This thread works through a nanobody against a glycosyltransferase family 92 protein from *Lactuca* (the chain modelled may be a single domain of it). Nobody has measured anything here: the structures and the binding effects alike are computational predictions.

Target, glycosyltransferase family 92 protein: MWHVRLLNTPFNPKVVYDGHPTLFTIKLYHGGEFTKYPDVRYIDGTVNYVDMVDIDEFSVHELDAIMKGFRYGFPPVIYYHFLVPGGDFHFGLRPLGNDQDVANFSQYASEHKVMKVYTECNVRVSGLSILSM

Starting nanobody: QVQLVESGGGLVQAGGSLRLSCAASGFTFSDHIMHWYRQAPGKEREWVAAISRSGSRTHYADSVKGRFTISRDNAKNTVYLQMNSLKPEDTAVYYCNVLSQESGEAPKNYWGQGTQVTVSS

In silico complex, binder last:
């Protein structure tokens, strides 16, 4: 079962998941937004690590459950992207919104053990957006 | 407090079958992926099989695919390994394993004491 990593917890996914081929970690960027072309970056967010995520059970619904743990949910709608390992935001950013996207994501997760996921809300209110989302 | 107890090992002729069981306690069994490992004399412990929390997905080492079947019964907190078409190279101590994480702690591997499987030619 997945767990949000507490601050300063020692955790090396490559060592911990050795012999556990379906487990991986999400590096979750949330509460921020992507800047516009041409220099795309993710700004004004925070980062948490979600450990013990299971490739066999992973879905957009599992992401939504994780985000509810951060008190995002009801509303707004949350959009997800992942970064292809070794890629940049121009060519490596992929959507994560349907079963095909999850299948594509899972191919990378099985090999790389840490996957970067970025979240955006369709509506954002400065200073309160994380709590009201 | 996590406890894993394997059973069902023994001596069997090549081509024979055995069914291993692992009784689990001290954690929420249905929330955990379960694994079987084995260790032959003088060798490192090797992964054999894994089963997802619901039992809907299974994974096997190439050396046992088509011969071994992992299953689970979440009502009985038990994981099984059905071993068919056994070969002398399957001779090993078989271990049940879980990787489990308490809130605020790093994940830990828990192991049973193992059950001996010996396959004679």
């Amino acid at each position: 079962m997945w767990h949000v990593r507490l601050l300063n917890t020692p955790f090396n996914p490559k060592v911990v998941y050795d012999g556990h081929p379906t487990l991986f970690t999400i590096k979750l960027y949330h509460g921020g937004e992507f800047t516009k072309y041409p220099d795309v970056r993710y700004i004004d967010g925070t980062v948490n690590y979600v450990d013990m995520v299971d490739i066999d059970e992973f879905s957009v619904h599992e992401l939504d459950a994780i985000m509810k743990g951060f008190r995002y949910g009801f509303p707004p709608v949350i959009y997800y992207h992942f970064l292809v390992p070794g890629g940049d935001f121009h060519f490596g950013l992929r959507p994560l919104g349907n079963d095909q996207d999850v299948a594509n994501f899972s191919q990378y997760a099985s090999e790389h053990k840490v996957m970067k996921v970025y979240t955006e809300c369709n509506v954002r209110v400065s200073g309160l957006s994380i709590l009201s989302m | 407090q996590v406890q894993l107890v394997e059973s069902g090992g023994g001596l069997v002729q090549a081509g024979g079958s055995l069914r291993l069981s692992c009784a689990a306690s001290g954690f929420t069994f249905s929330d955990h992926i379960m694994h079987w490992y084995r260790q032959a004399p003088g060798k490192e412990r090797e992964w054999v099989a894994a089963i997802s929390r619901s039992g809907s997905r299974t994974h096997y080492a190439d050396s046992v695919k088509g011969r071994f079947t992992i299953s689970r019964d979440n009502a009985k907190n038990t994981v099984y390994l059905q071993m068919n078409s056994l070969k002398p190279e399957d001779t090993a101590v078989y271990y049940c394993n879980v990787l489990s994480q308490e809130s605020g702690e790093a994940p830990k591997n828990y192991w049973g004491q193992g059950t001996q499987v010996t396959v004679s030619s």

Numbering runs sequentially along each chain, so it won't match the usual antibody schemes. In the starting model, the nanobody sits on loops and a short helical stretch of the target. From CDR3, Leu99 packs on the target's Val16, Tyr17, His20 and Met52, Pro107 reaches Phe11, Val16 and Met52, and Gln101 lies on His3. CDR2 faces an acidic patch: Arg53 forms a salt bridge with the target's Glu57, while Arg57 and His59 lie against Asp56. Between these regions, CDR1 contributes Ile33, against Leu23 and Asp54, and His35, against His20. Each variant below is built on the best design so far, which I call the parent sequence.

### Variant 1: His35 to Tyr

Entry type: variant. Change: His35 to Tyr, in CDR1. Verdict: predicted to be stabilizing for binding, by a clear margin. His35 both hydrogen-bonds to and packs on the target's His20. Tyr35 keeps the packing but loses the hydrogen bond, so the contacts don't fully explain the gain. My inference is that the larger aromatic ring makes up for the lost bond by covering His20 better. Tyr35 joins the parent sequence.

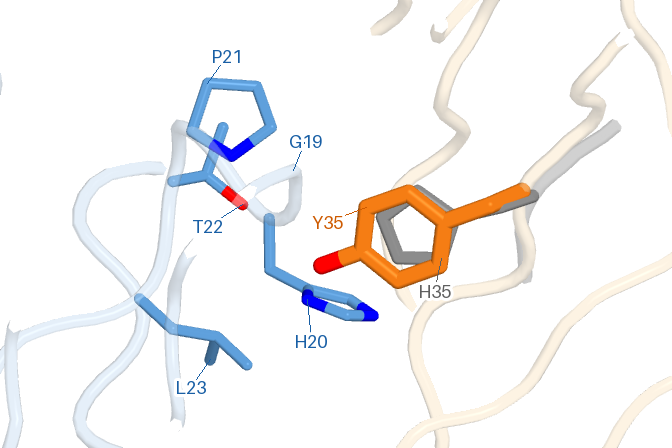
His35 to Tyr beside the target's Gly19, His20, Pro21, Thr22 and Leu23; old side chain gray, new one orange, target residues blue. Only one of the repeated predictions is pictured each time, with dashes for its possible hydrogen bonds; only those that persist from model to model count as bonds in the text.

### Variant 2: Arg53 to Phe with Arg57 to Tyr

If Arg53 to Phe and Arg57 to Tyr are introduced together into CDR2, binding to the target is predicted to weaken severely. In the parent, Arg53 forms a salt bridge with the target's Glu57 and Arg57 packs on Asp56. With both arginines gone, the model finds no placement it trusts. Giving up two positive charges opposite acidic residues is a likely reason, though this pair can't say which loss matters more. The parent sequence stays as it was.

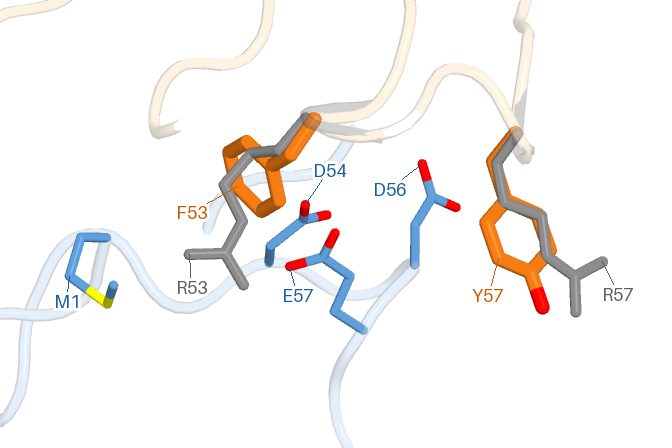
Arg53 to Phe and Arg57 to Tyr, laid onto the earlier pose, near the target's Met1, Asp54, Asp56 and Glu57.

### Variant 3: Ser52 to Gln

Here Ser52 to Gln, in CDR2, is examined. Binding to the target is predicted to be diminished by it, clearly but not drastically. Ser52 is a small side chain packed on the target's Asp56. The longer glutamine leaves the complex without a reliable pose, so there are no new contacts to compare. Its extra bulk may be hard to fit in this spot. Ser52 is kept.

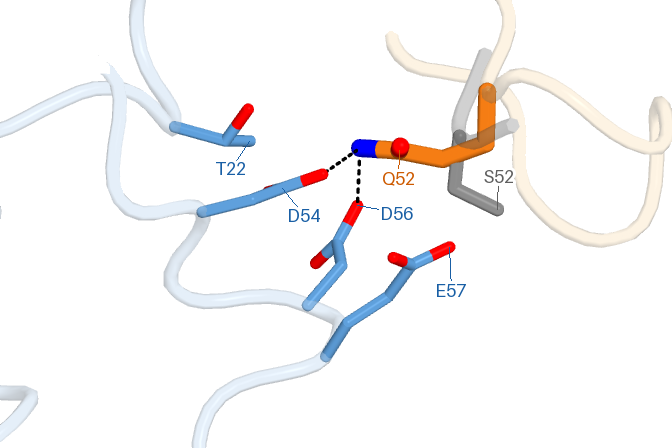
Ser52 to Gln near the target's Thr22, Asp54, Asp56 and Glu57.

### Variant 4: Tyr35 to Trp

Entry type: variant. Change: Tyr35 to Trp, in CDR1. Verdict: predicted to be strongly destabilizing for binding. Tyr35 packs on the target's His20, and tryptophan could in principle do the same, but the model no longer settles on a dependable arrangement. Since both residues are aromatic, the problem is more likely tryptophan's size than its character. Tyr35 stays in the parent sequence.

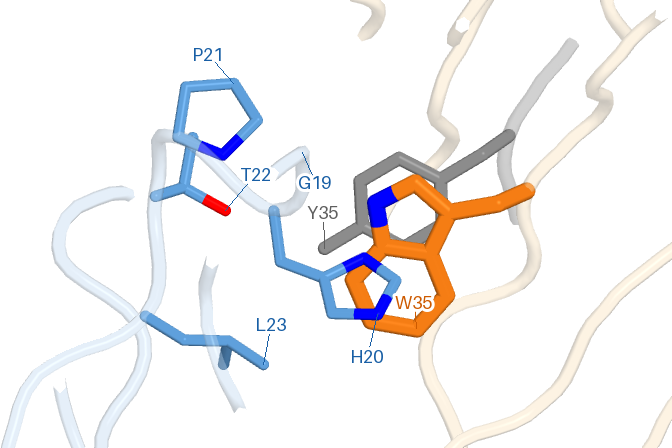
Tyr35 to Trp near the target's Gly19, His20, Pro21, Thr22 and Leu23.

### Variant 5: Asn97 to Leu with Gln101 to Leu

If Asn97 to Leu and Gln101 to Leu are introduced into CDR3, binding to the target is predicted to weaken by a large amount. In the parent, Asn97 makes only slight contact with the target's His20, while Gln101 packs on His3. Both replacements swap a polar side chain for a greasy one, and the predicted pose becomes unreliable. Polar surroundings near the two histidines may suit leucine poorly, but the two mutations can't be separated here. Neither is carried forward.

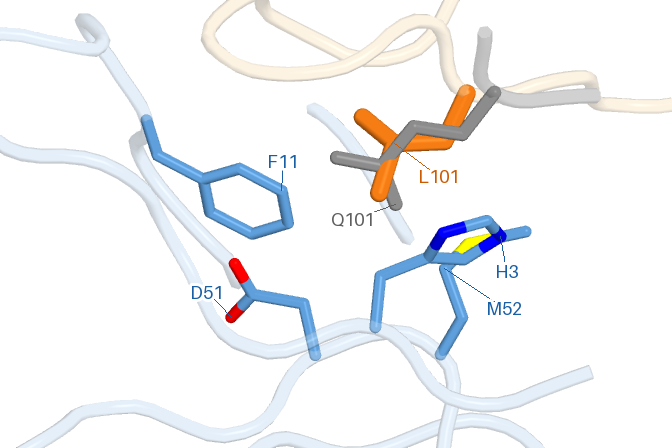
Gln101 to Leu, laid onto the earlier pose, near the target's His3, Phe11, Asp51 and Met52.

### Variant 6: Leu99 to Ile

Here Leu99 to Ile, in CDR3, is examined. Binding to the target is predicted to be greatly enhanced by it. Leu99 packs on the target's His20 and Met52 in the parent; Ile99 packs on those two plus Val16, Tyr17 and Leu23. Elsewhere, Tyr37 gains a hydrogen bond to His20 and packs on it, and Ala106 reaches Phe11. In exchange, Arg53 no longer packs on Glu57, and Pro107 lets go of Val16. Isoleucine is as greasy as leucine but branches closer to the backbone, and that shape probably suits this mostly hydrophobic pocket better. Ile99 enters the parent sequence.

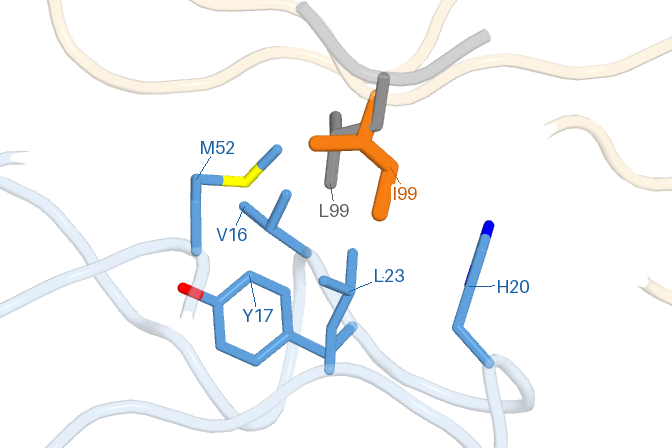
Leu99 to Ile near the target's Val16, Tyr17, His20, Leu23 and Met52.

### Variant 7: Asp31 to Val, Tyr35 to Lys and Arg53 to Tyr

Entry type: variant. Change: Asp31 to Val and Tyr35 to Lys in CDR1, plus Arg53 to Tyr in CDR2. Verdict: predicted to be strongly destabilizing for binding. In the parent, Asp31 only grazes the target's Met1, Tyr35 packs on His20, and Arg53 holds a salt bridge with Glu57. No trustworthy pose comes out of the triple change. Losing the arginine's charge opposite Glu57 is one plausible contributor, but nothing here isolates it. All three parent residues stay.

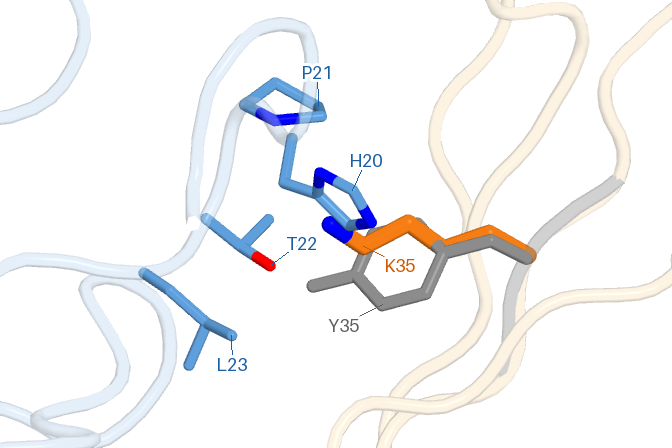
Tyr35 to Lys, laid onto the earlier pose, near the target's His20, Pro21, Thr22 and Leu23.

### Variant 8: Arg57 to Tyr with Asn109 to Gly

If Arg57 to Tyr, in CDR2, and Asn109 to Gly, in CDR3, are introduced together, binding to the target is predicted to weaken plainly. Arg57 packs on and forms a salt bridge with the target's Asp56, while Asn109 hydrogen-bonds to His20 and to the backbone of Val16. In the variant the whole nanobody sits differently: Tyr57 now lies on Lys14, Val15 and Asp18, and Gly109 comes only just within reach of Leu6. Glycine has no side chain to replace asparagine's hydrogen bonds, and tyrosine can't form the salt bridge, so the old pose may have lost its anchors. The parent sequence is unchanged.

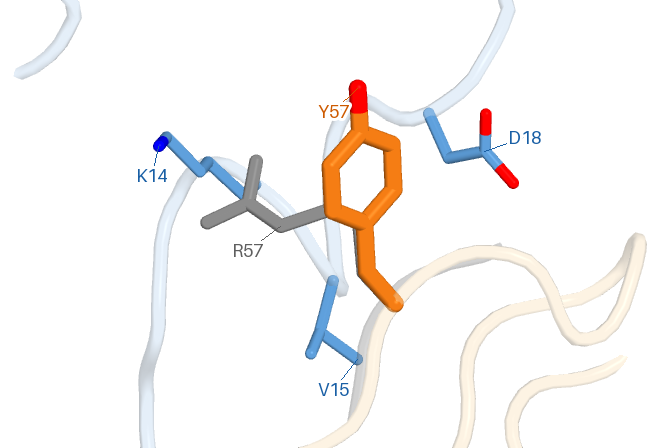
Arg57 to Tyr, with the old binder laid onto the new pose, near the target's Lys14, Val15 and Asp18.

### Variant 9: Ser52 to Gln, now alongside Ile99

Here Ser52 to Gln is examined again, this time with Ile99 in the parent. Binding to the target is predicted to be diminished by it, again plainly. This time the pose is readable, and it looks good at first glance: Ser52 hardly contacts Asp56, whereas Gln52 packs on it and hydrogen-bonds to both Asp54 and Asp56. However, Ile99 loses its packing on Leu23. A small cost in the hydrophobic pocket may outweigh the new polar contacts. Ser52 stays.

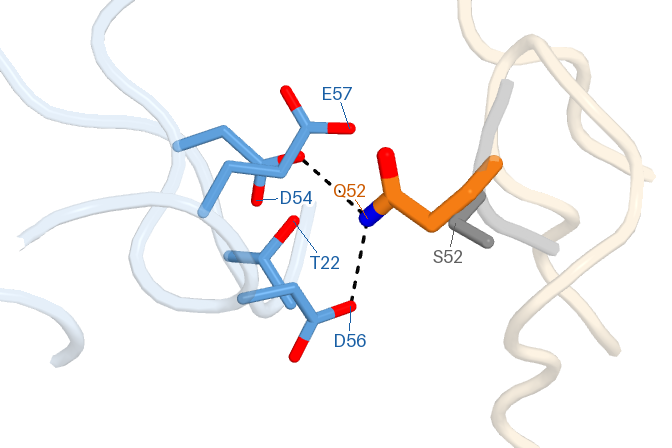
Ser52 to Gln in the Ile99 parent, near the target's Thr22, Asp54, Asp56 and Glu57.

### Variant 10: Arg57 to Gly with Pro107 to Leu

Entry type: variant. Change: Arg57 to Gly in CDR2 and Pro107 to Leu in CDR3. Verdict: predicted to be strongly destabilizing for binding. The parent's Arg57 packs on and pairs with the target's Asp56, and Pro107 packs on Phe11 and Met52. With both replaced, the modelled complex loses its definition. Glycine removes the charge facing Asp56 entirely, which may well hurt, but leucine's share of the damage is unknown. Neither mutation is kept.

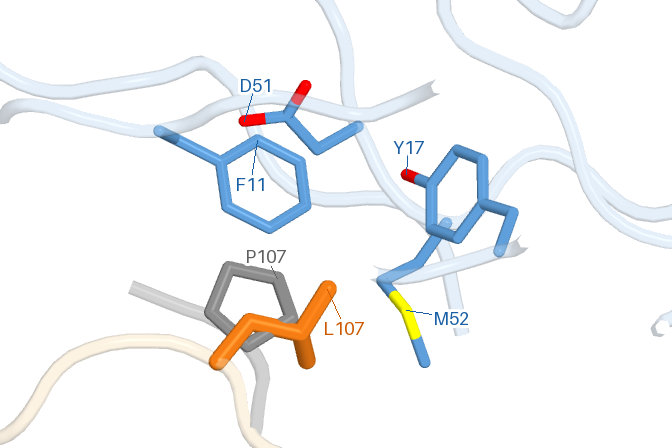
Pro107 to Leu, laid onto the earlier pose, near the target's Phe11, Tyr17, Asp51 and Met52.

### Variant 11: Glu105 to Gln

If Glu105 to Gln is introduced into CDR3, binding to the target is predicted to stay about the same. Neither side chain has a steady contact with the target. The mutation removes a negative charge at nearly constant size, and at a position this detached that seems to matter little. With nothing gained, the parent sequence keeps Glu105.

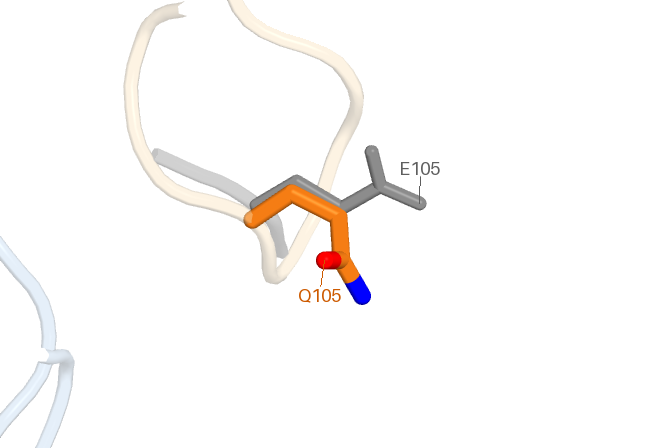
Glu105 to Gln, with no target residue close enough to be drawn.

### Variant 12: Arg57 to Ser

Here Arg57 to Ser, in CDR2, is examined on its own. Binding to the target is predicted to be greatly diminished by it. Arg57 packs on the target's Asp56 and forms a salt bridge with it; serine is short and uncharged, and the model can no longer place the complex with confidence. Since nothing else changes, this is the cleanest sign so far that the arginine itself matters, probably through its charge and reach. Arg57 stays.

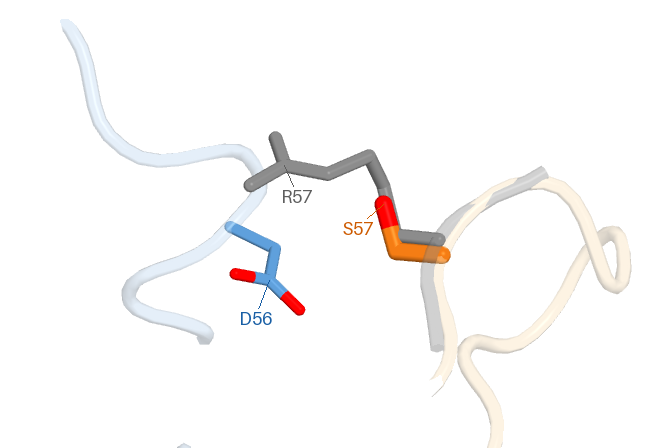
Arg57 to Ser near the target's Asp56.

### Variant 13: Asn97 to Arg

Entry type: variant. Change: Asn97 to Arg, in CDR3. Verdict: predicted to be strongly destabilizing for binding. Asn97 hydrogen-bonds to the target's His20 in the current parent. Arginine is also polar, but it is much longer and carries a charge, and no convincing pose survives the swap. The likeliest reading is that this spot lacks room for so large a side chain. Asn97 remains.

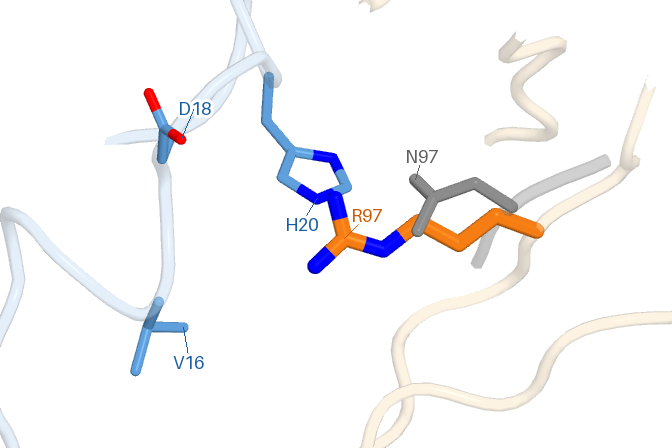
Asn97 to Arg near the target's Val16, Asp18 and His20.

### Variant 14: Ile33 to Val, Arg53 to Leu and Asn109 to Ser

If Ile33 to Val in CDR1, Arg53 to Leu in CDR2 and Asn109 to Ser in CDR3 are introduced together, binding to the target is predicted to weaken sharply. The parent's Ile33 packs on Leu23 and Asp54, Arg53 pairs with Glu57, and Asn109 hydrogen-bonds to His20 and the Val16 backbone. The variant yields no pose worth interpreting. Leucine can't replace the arginine's salt bridge, which may contribute, but the three effects remain tangled. The parent sequence is retained.

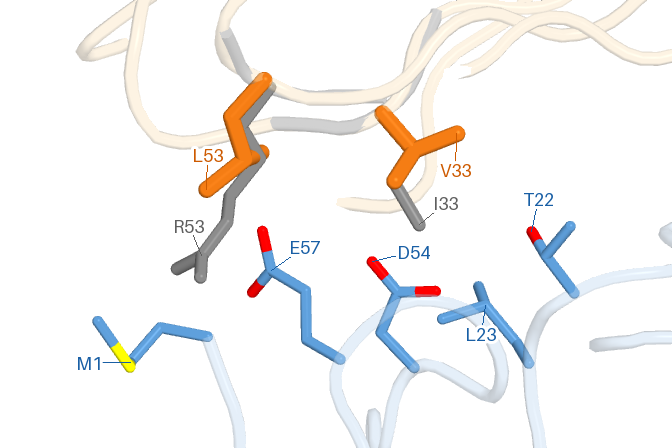
Ile33 to Val and Arg53 to Leu, laid onto the earlier pose, near the target's Met1, Thr22, Leu23, Asp54 and Glu57.

### Variant 15: Arg53 to Leu, Ile99 to Met and Gly104 to Asn

Here Arg53 to Leu in CDR2, with Ile99 to Met and Gly104 to Asn in CDR3, is examined. Binding to the target is predicted to be greatly diminished by the set. Arg53 holds the salt bridge with Glu57, Ile99 fills the pocket formed by Val16, Tyr17, His20, Leu23 and Met52, and Gly104 only brushes Leu6. Again the modelled pose is unreliable. Loss of the charge pair may be part of it, and methionine's longer, more flexible chain could be another part. None of the three carries over.

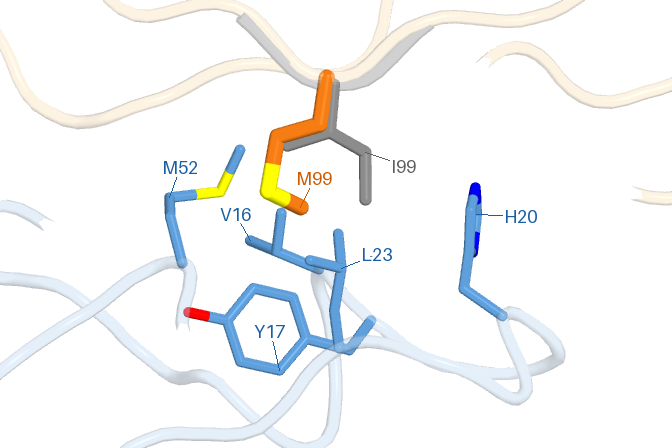
Ile99 to Met, laid onto the earlier pose, near the target's Val16, Tyr17, His20, Leu23 and Met52.

### Variant 16: Ile99 to Val with Asn109 to Glu

Entry type: variant. Change: Ile99 to Val and Asn109 to Glu, both in CDR3. Verdict: predicted to be strongly destabilizing for binding. Here the contacts can be read. Val99 still packs on the target's His20 and Leu23 but loses Val16, Tyr17 and Met52. Glu109 hydrogen-bonds to His20 and packs on it, yet drops the bond to the Val16 backbone. Pro107 picks up Asp51. Valine is one carbon smaller than isoleucine, which probably leaves the pocket underfilled, though glutamate may share the blame. Ile99 and Asn109 stay.

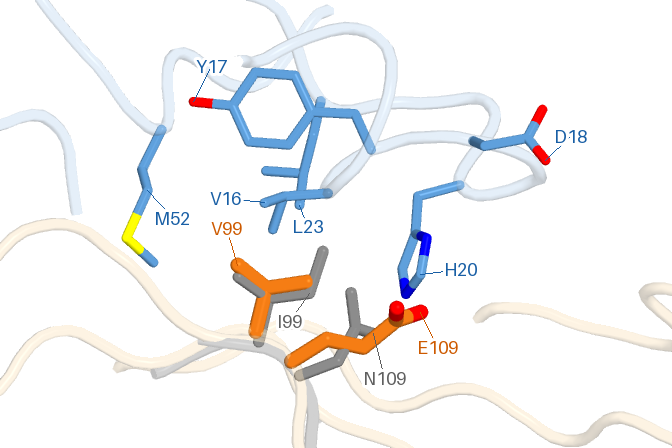
Ile99 to Val and Asn109 to Glu near the target's Val16, Tyr17, Asp18, His20, Leu23 and Met52.

### Variant 17: Tyr35 to Ser, Ser52 to Gln and Ser54 to Glu

If Tyr35 to Ser in CDR1, with Ser52 to Gln and Ser54 to Glu in CDR2, is introduced into the binder, binding to the target is predicted to improve clearly. Tyr35 packs on His20, while Ser35 scarcely meets it. Gln52 hydrogen-bonds to Asp54 and Asp56, as before, and residue 54 has no steady target contact either way. Around them, Ile33 moves from Asp54 onto His20, Trp47 packs on Gly19, and Tyr37 trades its bonds to His20 and the Gly19 backbone for one to the Asp18 backbone. The smaller serine may give these neighbors room to resettle, but credit can't be assigned within the trio. All three mutations enter the parent sequence.

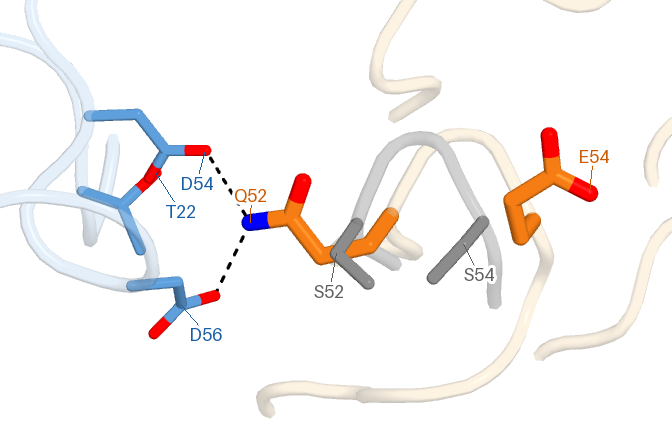
Ser52 to Gln and Ser54 to Glu near the target's Thr22, Asp54 and Asp56.

### Variant 18: Gln52 to Ser with Gly104 to Ala

Here Gln52 to Ser in CDR2 and Gly104 to Ala in CDR3 are examined. Binding to the target is predicted to be enhanced by the pair, clearly. On paper, contacts are lost: Gln52 gives up its bonds to Asp54 and Asp56, Ser52 has no steady contact, and neither does Ala104, where Gly104 just touched Leu6. Tyr37 and Arg57 also lose bonds to the backbones of Asp18 and Asp56, while Ile33 regains Asp54. The contacts don't explain the gain, although it agrees with the two earlier tests in which glutamine at 52 scored below serine. Both mutations are carried forward.

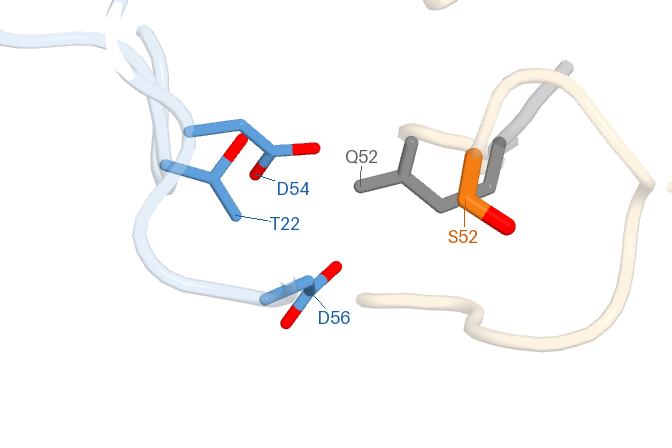
Gln52 to Ser near the target's Thr22, Asp54 and Asp56.

### Where the design ends up

The best design overall is this last one. It differs from the start by Ser35, Glu54, Ile99 and Ala104, and is predicted to bind far better.

Final nanobody: QVQLVESGGGLVQAGGSLRLSCAASGFTFSDHIMSWYRQAPGKEREWVAAISREGSRTHYADSVKGRFTISRDNAKNTVYLQMNSLKPEDTAVYYCNVISQESAEAPKNYWGQGTQVTVSS

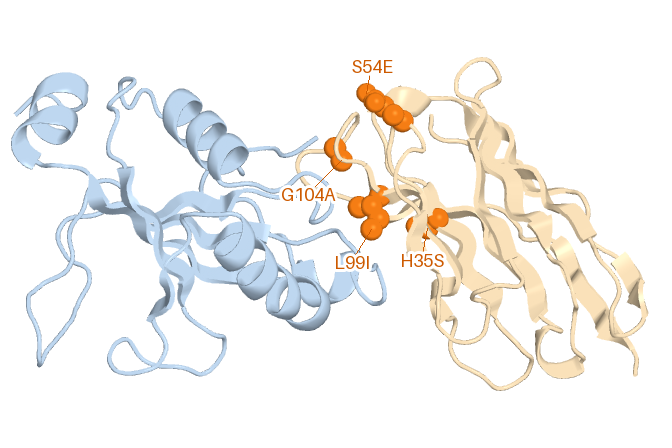
The whole final complex, with the target pale blue, the binder pale orange, and the side chains that differ from the start as orange spheres.

### What this target wants from a binder

The predictions favor a greasy, well-shaped side chain at 99, in the pocket lined by the target's Val16, Tyr17, His20, Leu23 and Met52. Isoleucine beats leucine there in a direct swap; valine and methionine appear only in losing combinations. Ile33 and Pro107 add further packing and are best left alone, though their replacements were never tested singly.

Opposite the acidic patch, keep the arginines. Arg57 faces Asp56, and changing it to serine alone is enough to ruin the prediction. Arg53 pairs with Glu57, and every set that replaces it with an uncharged residue fares badly, always with other changes present.

Near His20, Asn97 looks best kept, since arginine alone is strongly disfavored. Asn109 holds the Val16 backbone, and glycine, serine and glutamate there all come with losses, never in isolation. Position 35 is subtler: tyrosine improves on histidine, tryptophan fails, and serine arrives within a winning trio, so avoid excess bulk.

Finally, don't judge by contact counts alone. Glutamine at 52 gains hydrogen bonds, yet is disfavored both times it is tested alone. Glu54 and Ala104 are in the best design without steady contacts of their own, so their individual value remains open.